The target is a thioesterase domain-containing protein from Burkholderiaceae.

Target sequence: MYRMNEPVSRPAPPDAVDDTPPDGFVRMATNGGFTAQLGTLYWHAERRAVGIRLGACHLNHLSIPHGGLLATLADTAIGIVLNRESGAKQQSVTAHLSLDYLNTARAGDWIEAQVDVDKMGARLHFATCRLMSGERCLLKANATFAVVRPR

Starting nanobody, numbered sequentially along the chain: DVQLVESGGGLVQPGGSLRLSCAASGRTSRIIAMGWFRQAPGKEREFVVAIELVGYTYDAVSLEGRFTISRDNAKNTVYLQINSLRPEDTAVYYCASATEYSLKNYNRPEDMDYWGQGTLVTVSS

The two are predicted to dock like this:
């Protein structure tokens, strides 16, 4: 039985040369959950960007990035930027996410989800995100996030 | 003001593990993130890991995921778990906190507002 899209199963130690992000990125870790299923993510605060090295586990049956994977990256990046813009004191959830898929990518490509915060209102936050590989824009996102009441 | 006190440093063998603690006191309600930095002899202070009050954790790419941060909210304490220790991990480890609102690079020493006095970790060669 052949399994092409299985995440790193066991023998793959990190390959530091192939997995090195551009300068300024740090590794970003979670306590598991859905975001952890994306693999290693990287964060660049000054650029407001989340990065990922595209691997085989991110591809669909046409060997291009799964549209849902790209959507998840954009949604995650927007959420991180909004959280940090609030000083890590305010939580919000996705209320709307629209996506235009513009170009494709291949395994091995470095992808950056670059976020612009358009407005942070009392109840709603508005942001855009572009997924870039080099100069190619793979995806353009517009999002609305709803502020969650603390309690 | 915020006071940070590190503990748990010492001498360890290569390949071993160590857990550092940093207890925060004072005006801790203003803390938005805490982290660990280290300074080896003759080197600049460098980022190790950070944790946001609500949000994600971050670690230095060069450390290959061997350093994990966790937090005990009830005690205003963060921990640094260091695994697979190597001689080049020998350094003074500093706890730091950020208390301002804005997009800060918690991975740069100049972006942190308060610092502990540090705890020495020595990995025998």
């Amino acid at each position: 039985m052949y399994r092409m899209n299985e995440p790193v199963s066991r023998p793959a130690p990190p390959d530091a040369v192939d997995d090195t992000p551009p300068d300024g990125f740090v590794r970003m870790a979670t306590n598991g959950g859905f975001t952890a299923q994306l693999g290693t993510l990287y964060w660049h605060a000054e650029r407001r960007a989340v990065g990922i090295r595209l691997g085989a586990c991110h591809l669909n049956h046409l060997s291009i990035p799964h549209g849902g994977l790209l959507a998840t990256l954009a949604d995650t990046a927007i959420g991180i930027v909004l959280n940090r813009e609030s000083g890590a004191k305010q939580q919000s959830v996705t209320a709307h996410l629209s996506l235009d898929y513009l170009n494709t990518a291949r395994a091995g490509d470095w992808i950056e989800a670059q976020v612009d915060v358009d407005k942070m209102g009392a109840r709603l936050h508005f942001a855009t995100c572009r997924l870039m590989s080099g100069e190619r824009c793979l995806l353009k996102a517009n999002a609305t996030f709803a502020v969650v009441r603390p309690r | 003001d915020v006071q940070l006190v590190e503990s748990g440093g010492g001498l360890v063998q290569p390949g071993g593990s160590l857990r550092l603690s940093c207890a925060a006191s004072g005006r801790t309600s203003r803390i938005i993130a805490m982290g660990w930095f280290r300074q080896a002899p003759g080197k600049e202070r460098e980022f190790v890991v950070a944790i946001e009050l609500v949000g994600y954790t971050y670690d230095a790419v060069s450390l290959e995921g061997r350093f994990t941060i966790s937090r005990d909210n009830a005690k205003n304490t963060v921990y640094l778990q260091i695994n697979s220790l190597r001689p080049e991990d020998t350094a003074v480890y500093y706890c730091a906190s950020a208390t301002e609102y804005s997009l800060k690079n918690y991975n740069r020493p100049e972006d942190m507002d308060y610092w502990g006095q540090g705890t020495l970790v020595t990995v025998s060669s």

All structures and binding outcomes described here are computer predictions, not measurements.

## Trial 1: Y56N and L103Q

Should Y56N and L103Q be made, recognition of the target is predicted to improve. In CDR2, Y56 lies against target M28, T30 and I80, and the smaller asparagine keeps only M28 and T30. In CDR3, L103 rests on target R48, R84 and E85, whereas glutamine finds no stable partner. Lost contacts do not explain a gain, though glutamine may suit those charged surroundings better. Both substitutions carry forward.

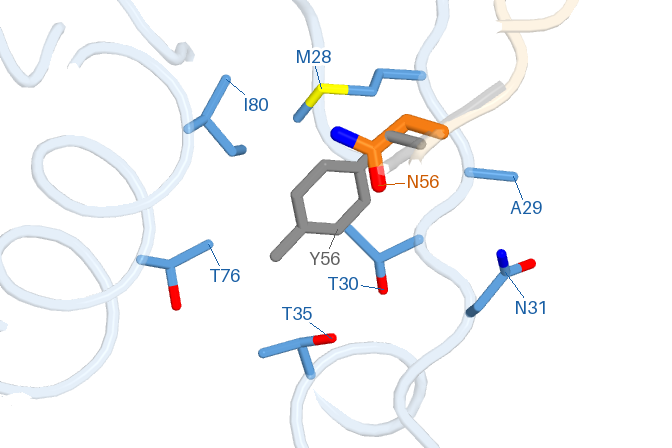
Y56N beside target M28, T30 and I80, with the old side chain gray, the new one orange and target residues blue. The close-ups each come from a single predicted structure, whose polar contacts are dashed; a bond that most other predictions lack is treated as absent in the text.

## Trial 2: G55S and T57R

With G55S and T57R in CDR2, the binder is expected to bind much less tightly than the best design so far. G55 only grazes target N31, while T57 forms a backbone-to-backbone hydrogen bond with target A29. The variant has no reliable placement. Serine may restrict a turn that needs glycine, or arginine may disturb the backbone pairing. Neither is kept.

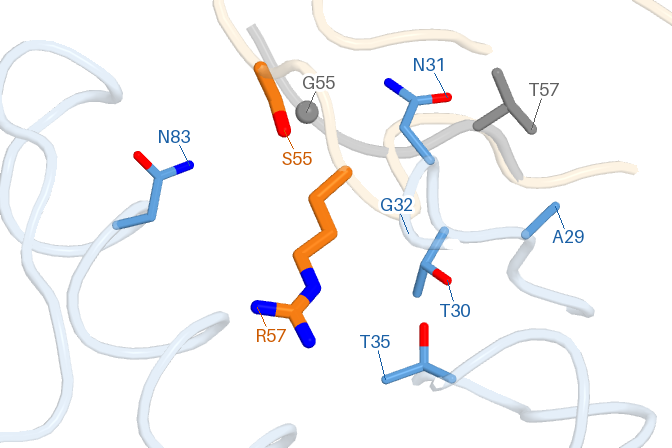
G55S and T57R, overlaid on the earlier pose, near target A29, T30 and N31.

## Trial 3: T57W and Y101E

Variant T57W/Y101E is predicted to be strongly affinity-lowering and is dropped. Besides altering the residue paired with target A29, it removes a CDR3 ring that now lies on target R84 and E85. No dependable complex emerges. Threonine favors an extended backbone and may serve the pairing better than tryptophan, but a glutamate near target E85 could also be responsible.

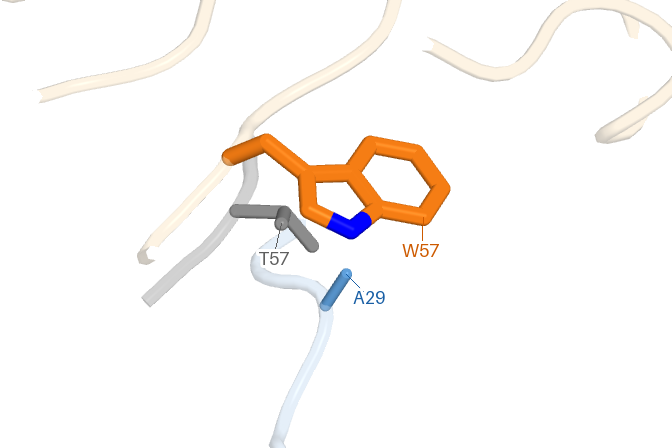
T57W beside target A29.

## Trial 4: N56L

Should N56L be made, modelled recognition improves. Asparagine touches target M28 and T30, while leucine settles against target W43, a plausible home for a nonpolar side chain. The effects spread: binder V54 reaches target A88, Q103 pairs its backbone with target E46, and N105 hydrogen-bonds to the backbone of target G24. Binder F47 and V61 lose target V26, and Y58 loses M28. This becomes the best design so far.

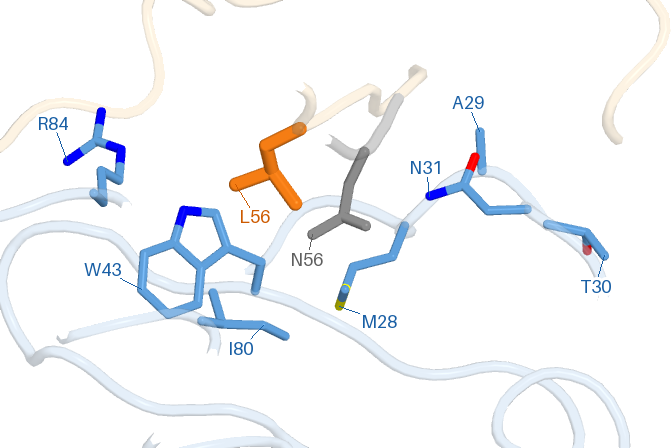
N56L among target M28, T30, W43 and I80.

## Trial 5: L56Y and Y58N

With L56Y and Y58N, predicted binding is far weaker. Both CDR2 residues normally touch target W43, and Y58 also covers target V26. After the change, the binder's position is uncertain. Tyrosine at 56 was compatible with the starting interface, so suspicion falls on position 58, where asparagine offers little nonpolar surface. Both substitutions are discarded.

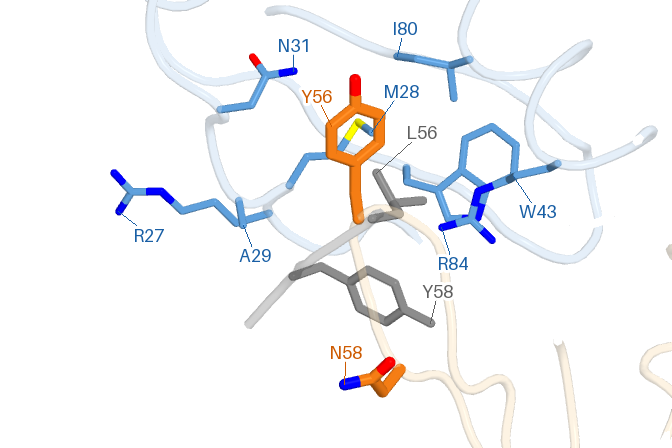
L56Y and Y58N near target M28, W43 and I80.

## Trial 6: Y58R and N105Q

Variant Y58R/N105Q is computed to lower affinity sharply. Y58 gives up its ring over target V26 and W43. N105, in CDR3, normally touches V26 and hydrogen-bonds to W43 and to the target backbone at G24, W43 and A45. Glutamine retains the amide but adds a carbon, perhaps overshooting those partners. With no credible pose, the two effects cannot be separated, and the pair is dropped.

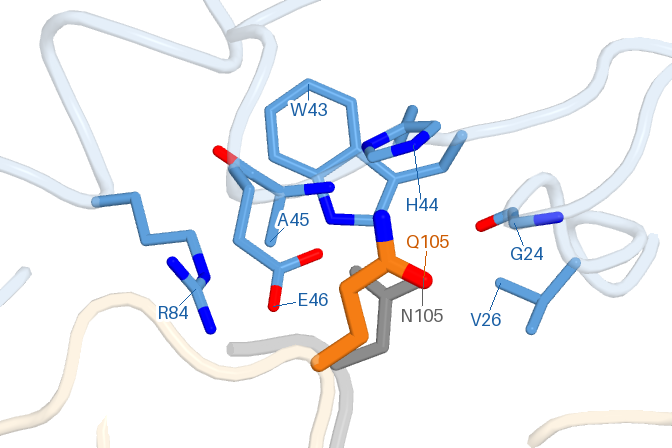
N105Q, overlaid on the earlier pose, near target G24, V26, W43 and A45.

## Trial 7: N107W

Should N107W be made, recognition is expected to deteriorate severely. N107 in CDR3 sits against target V26, and tryptophan here is enough on its own to leave the binder without a convincing placement. Binder Y58 and N105 already touch that valine, so there may be no room for a large ring. Asparagine stays.

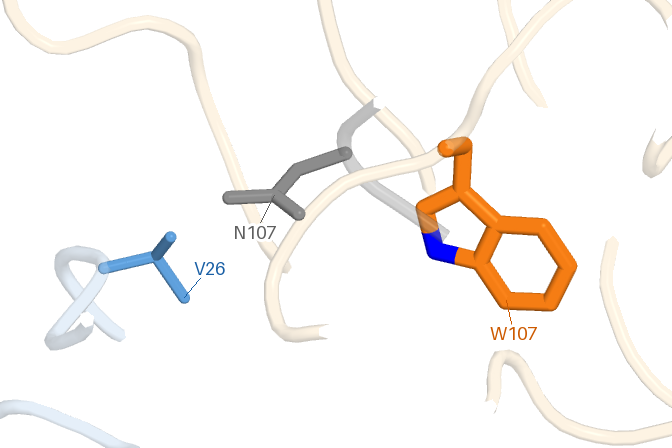
N107W beside target V26.

## Trial 8: Y58R and Y106I

With Y58R and Y106I, the modelled binder holds the target far less tightly, and neither is retained. Y106 in CDR3 only brushes target R84, whereas Y58 packs against target V26 and W43. The complex is again poorly defined. A charged arginine seems ill suited to that nonpolar patch, although Y106 could matter for loop shape.

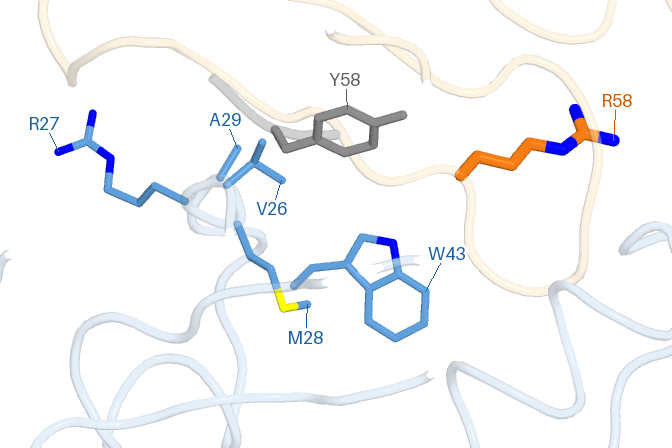
Y58R, overlaid on the earlier pose, near target V26, M28 and W43.

## Trial 9: E52S and N105L

Variant E52S/N105L is predicted to reduce affinity greatly. E52 in CDR2 forms a salt bridge with target R84, which a short, neutral serine cannot supply. Leucine is close to N105 in size, but its side chain cannot hydrogen-bond to the target. Either loss could explain why no trustworthy pose is found. The best design so far stands.

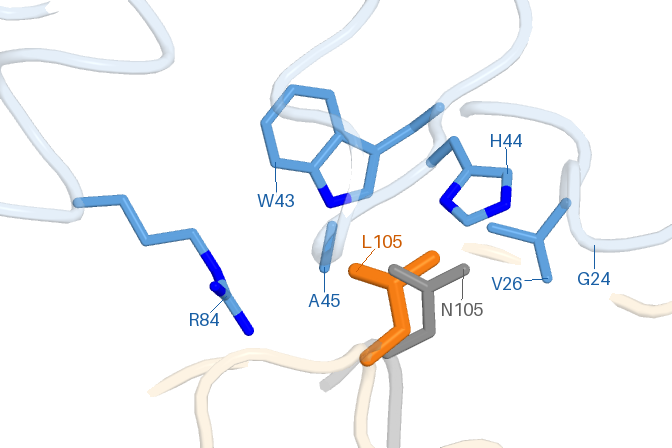
N105L, overlaid on the earlier pose, near target G24, W43 and A45.

## Trial 10: D59S and N105P

Should D59S and N105P be made, computed recognition deteriorates drastically. D59 in CDR2 holds target R27 through a backbone hydrogen bond and a salt bridge, and serine removes the charge. Proline removes the amide at 105 and constrains the loop backbone. The variant cannot be placed with confidence, so the cause remains open, and it is set aside.

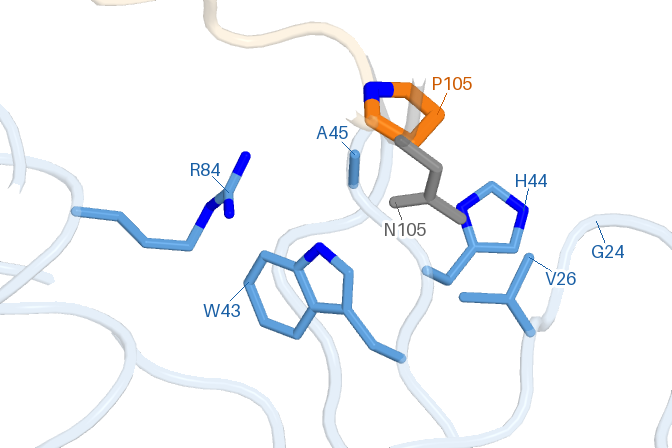
N105P near target G24, V26, W43 and A45.

## Trial 11: N105I and Y106N

With N105I and Y106N, binding is predicted to be much looser. Isoleucine loses all the hydrogen bonds of N105 and leans on target R84 instead, while position 106 still only skims R84. Binder L56 leaves target W43 and Q103 loses its backbone bond to target E46. Renewed packing by binder Y58 and V61 does not compensate. The missing amide at 105 is the likelier cause, and neither substitution is kept.

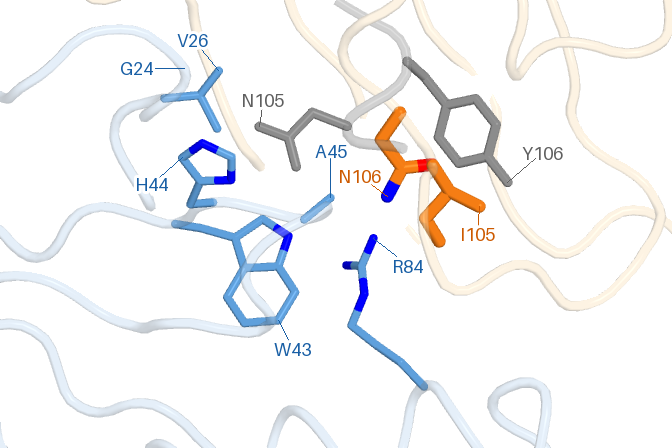
N105I and Y106N near target V26, W43, A45 and R84.

## Trial 12: D59Y and N107D

Variant D59Y/N107D is predicted to enhance affinity. Tyrosine sacrifices the salt bridge with target R27 but keeps the backbone bond and adds packing on target A29, so that charge pair appears dispensable. Aspartate, nearly the same shape as asparagine, stays against target V26. Binder L56 also reaches target I80, and V61 regains V26. Either substitution could be driving the gain, and both enter the best design so far.

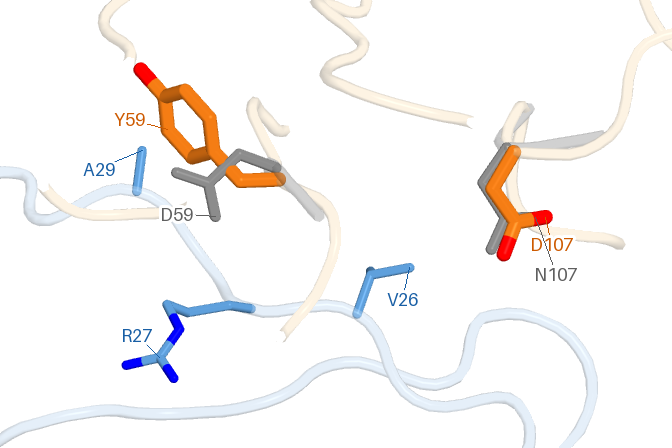
D59Y and N107D beside target V26, R27 and A29.

## Trial 13: Y59R and D107R

Should Y59R and D107R be made, recognition is expected to suffer badly. The binder adopts a different pose, in which neither arginine has a lasting contact. The hold of position 59 on target R27 and A29 is gone, as is that of 107 on V26. Repulsion from R27 and crowding near V26 are both plausible reasons. The pair is dropped.

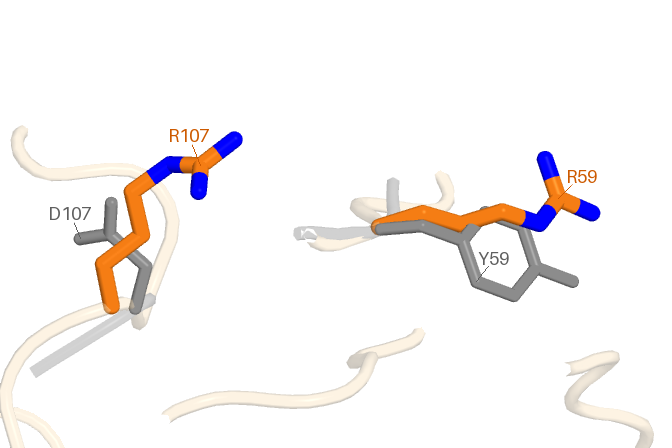
Y59R and D107R, with the old binder overlaid on the new pose and no target residue close enough to draw.

## Trial 14: N105R

With N105R, computed binding weakens greatly. Arginine touches target G24 and forms a salt bridge with target E46, but forfeits the hydrogen bonds to G24, W43 and A45. Binder R108 also bridges to E46, while Q103 and K104 lose their contacts with it. This single substitution suggests that new charge pairs cannot replace a short, well-fitted amide. N105 stays.

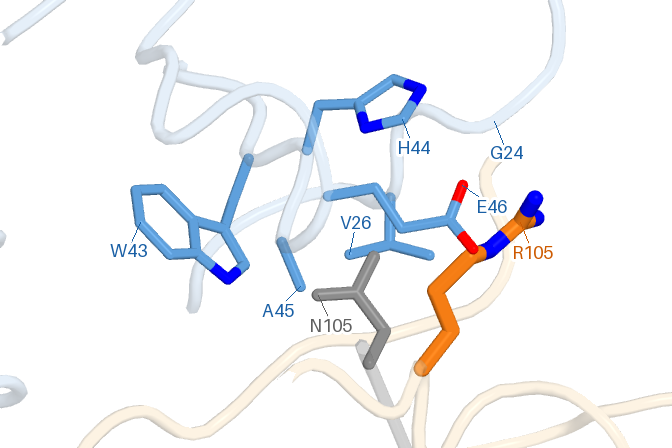
N105R near target G24, W43, A45 and E46.

## Trial 15: L53R and M112F

Variant L53R/M112F is modelled as affinity-enhancing. Neither position 53 in CDR2 nor 112 in CDR3 makes steady contact with the target, before or after. However, binder V54 gains a hydrogen bond from its backbone to target N83, along with packing on R84 and G87. The effect is presumably indirect, through loop shape, and cannot be assigned to one substitution. Both are kept.

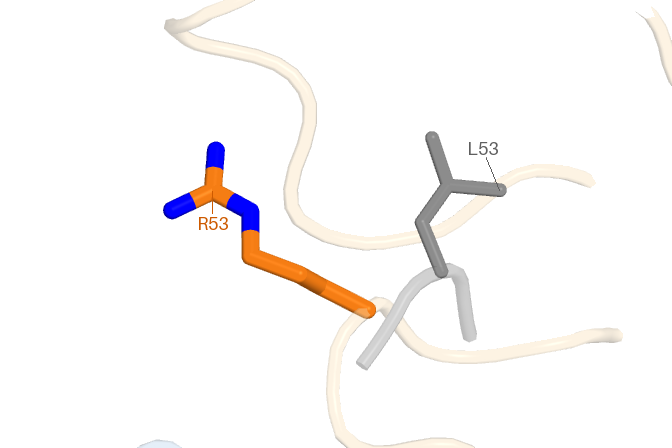
L53R, with no target residue close enough to draw.

## What the target wants

The best design overall comes from trial 15 and carries L53R, Y56L, D59Y, L103Q, N107D and M112F. Its interface is confidently modelled, and it is predicted to bind far better than the start.

Final sequence: DVQLVESGGGLVQPGGSLRLSCAASGRTSRIIAMGWFRQAPGKEREFVVAIERVGLTYYAVSLEGRFTISRDNAKNTVYLQINSLRPEDTAVYYCASATEYSQKNYDRPEDFDYWGQGTLVTVSS

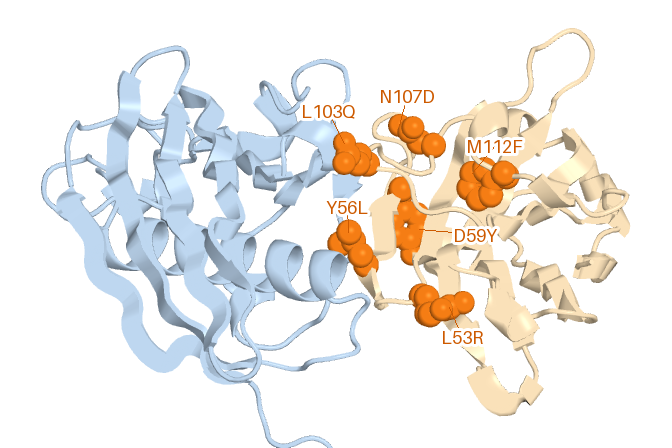
The final complex, with the target pale blue, the binder pale orange and side chains that differ from the start as orange spheres.

The predictions favor nonpolar cover for the target's strand residues V26 and W43 and for I80 on a helix. The binder supplies this with leucine at 56 and tyrosine at 58, while framework V61 meets target P21, V26 and Y42. Binder T57 and Y59 pair their backbones with target A29 and R27, and position 59 needs no negative charge.

The clearest polar preference is asparagine at binder position 105, bonding to target G24, W43 and A45, with the backbone of Q103 holding E46 nearby. Position 107 favors a compact asparagine or aspartate. Target R84 is met by an acidic E52, hydrogen bonds from Y101, S102 and K104, and packing from V54.

The predictions argue most directly against arginine at 105 and tryptophan at 107, each tested alone. They also discourage other replacements of N105, bulky residues at 57, loss of the ring at 58, and arginines at 59 and 107, though that evidence comes only from paired substitutions.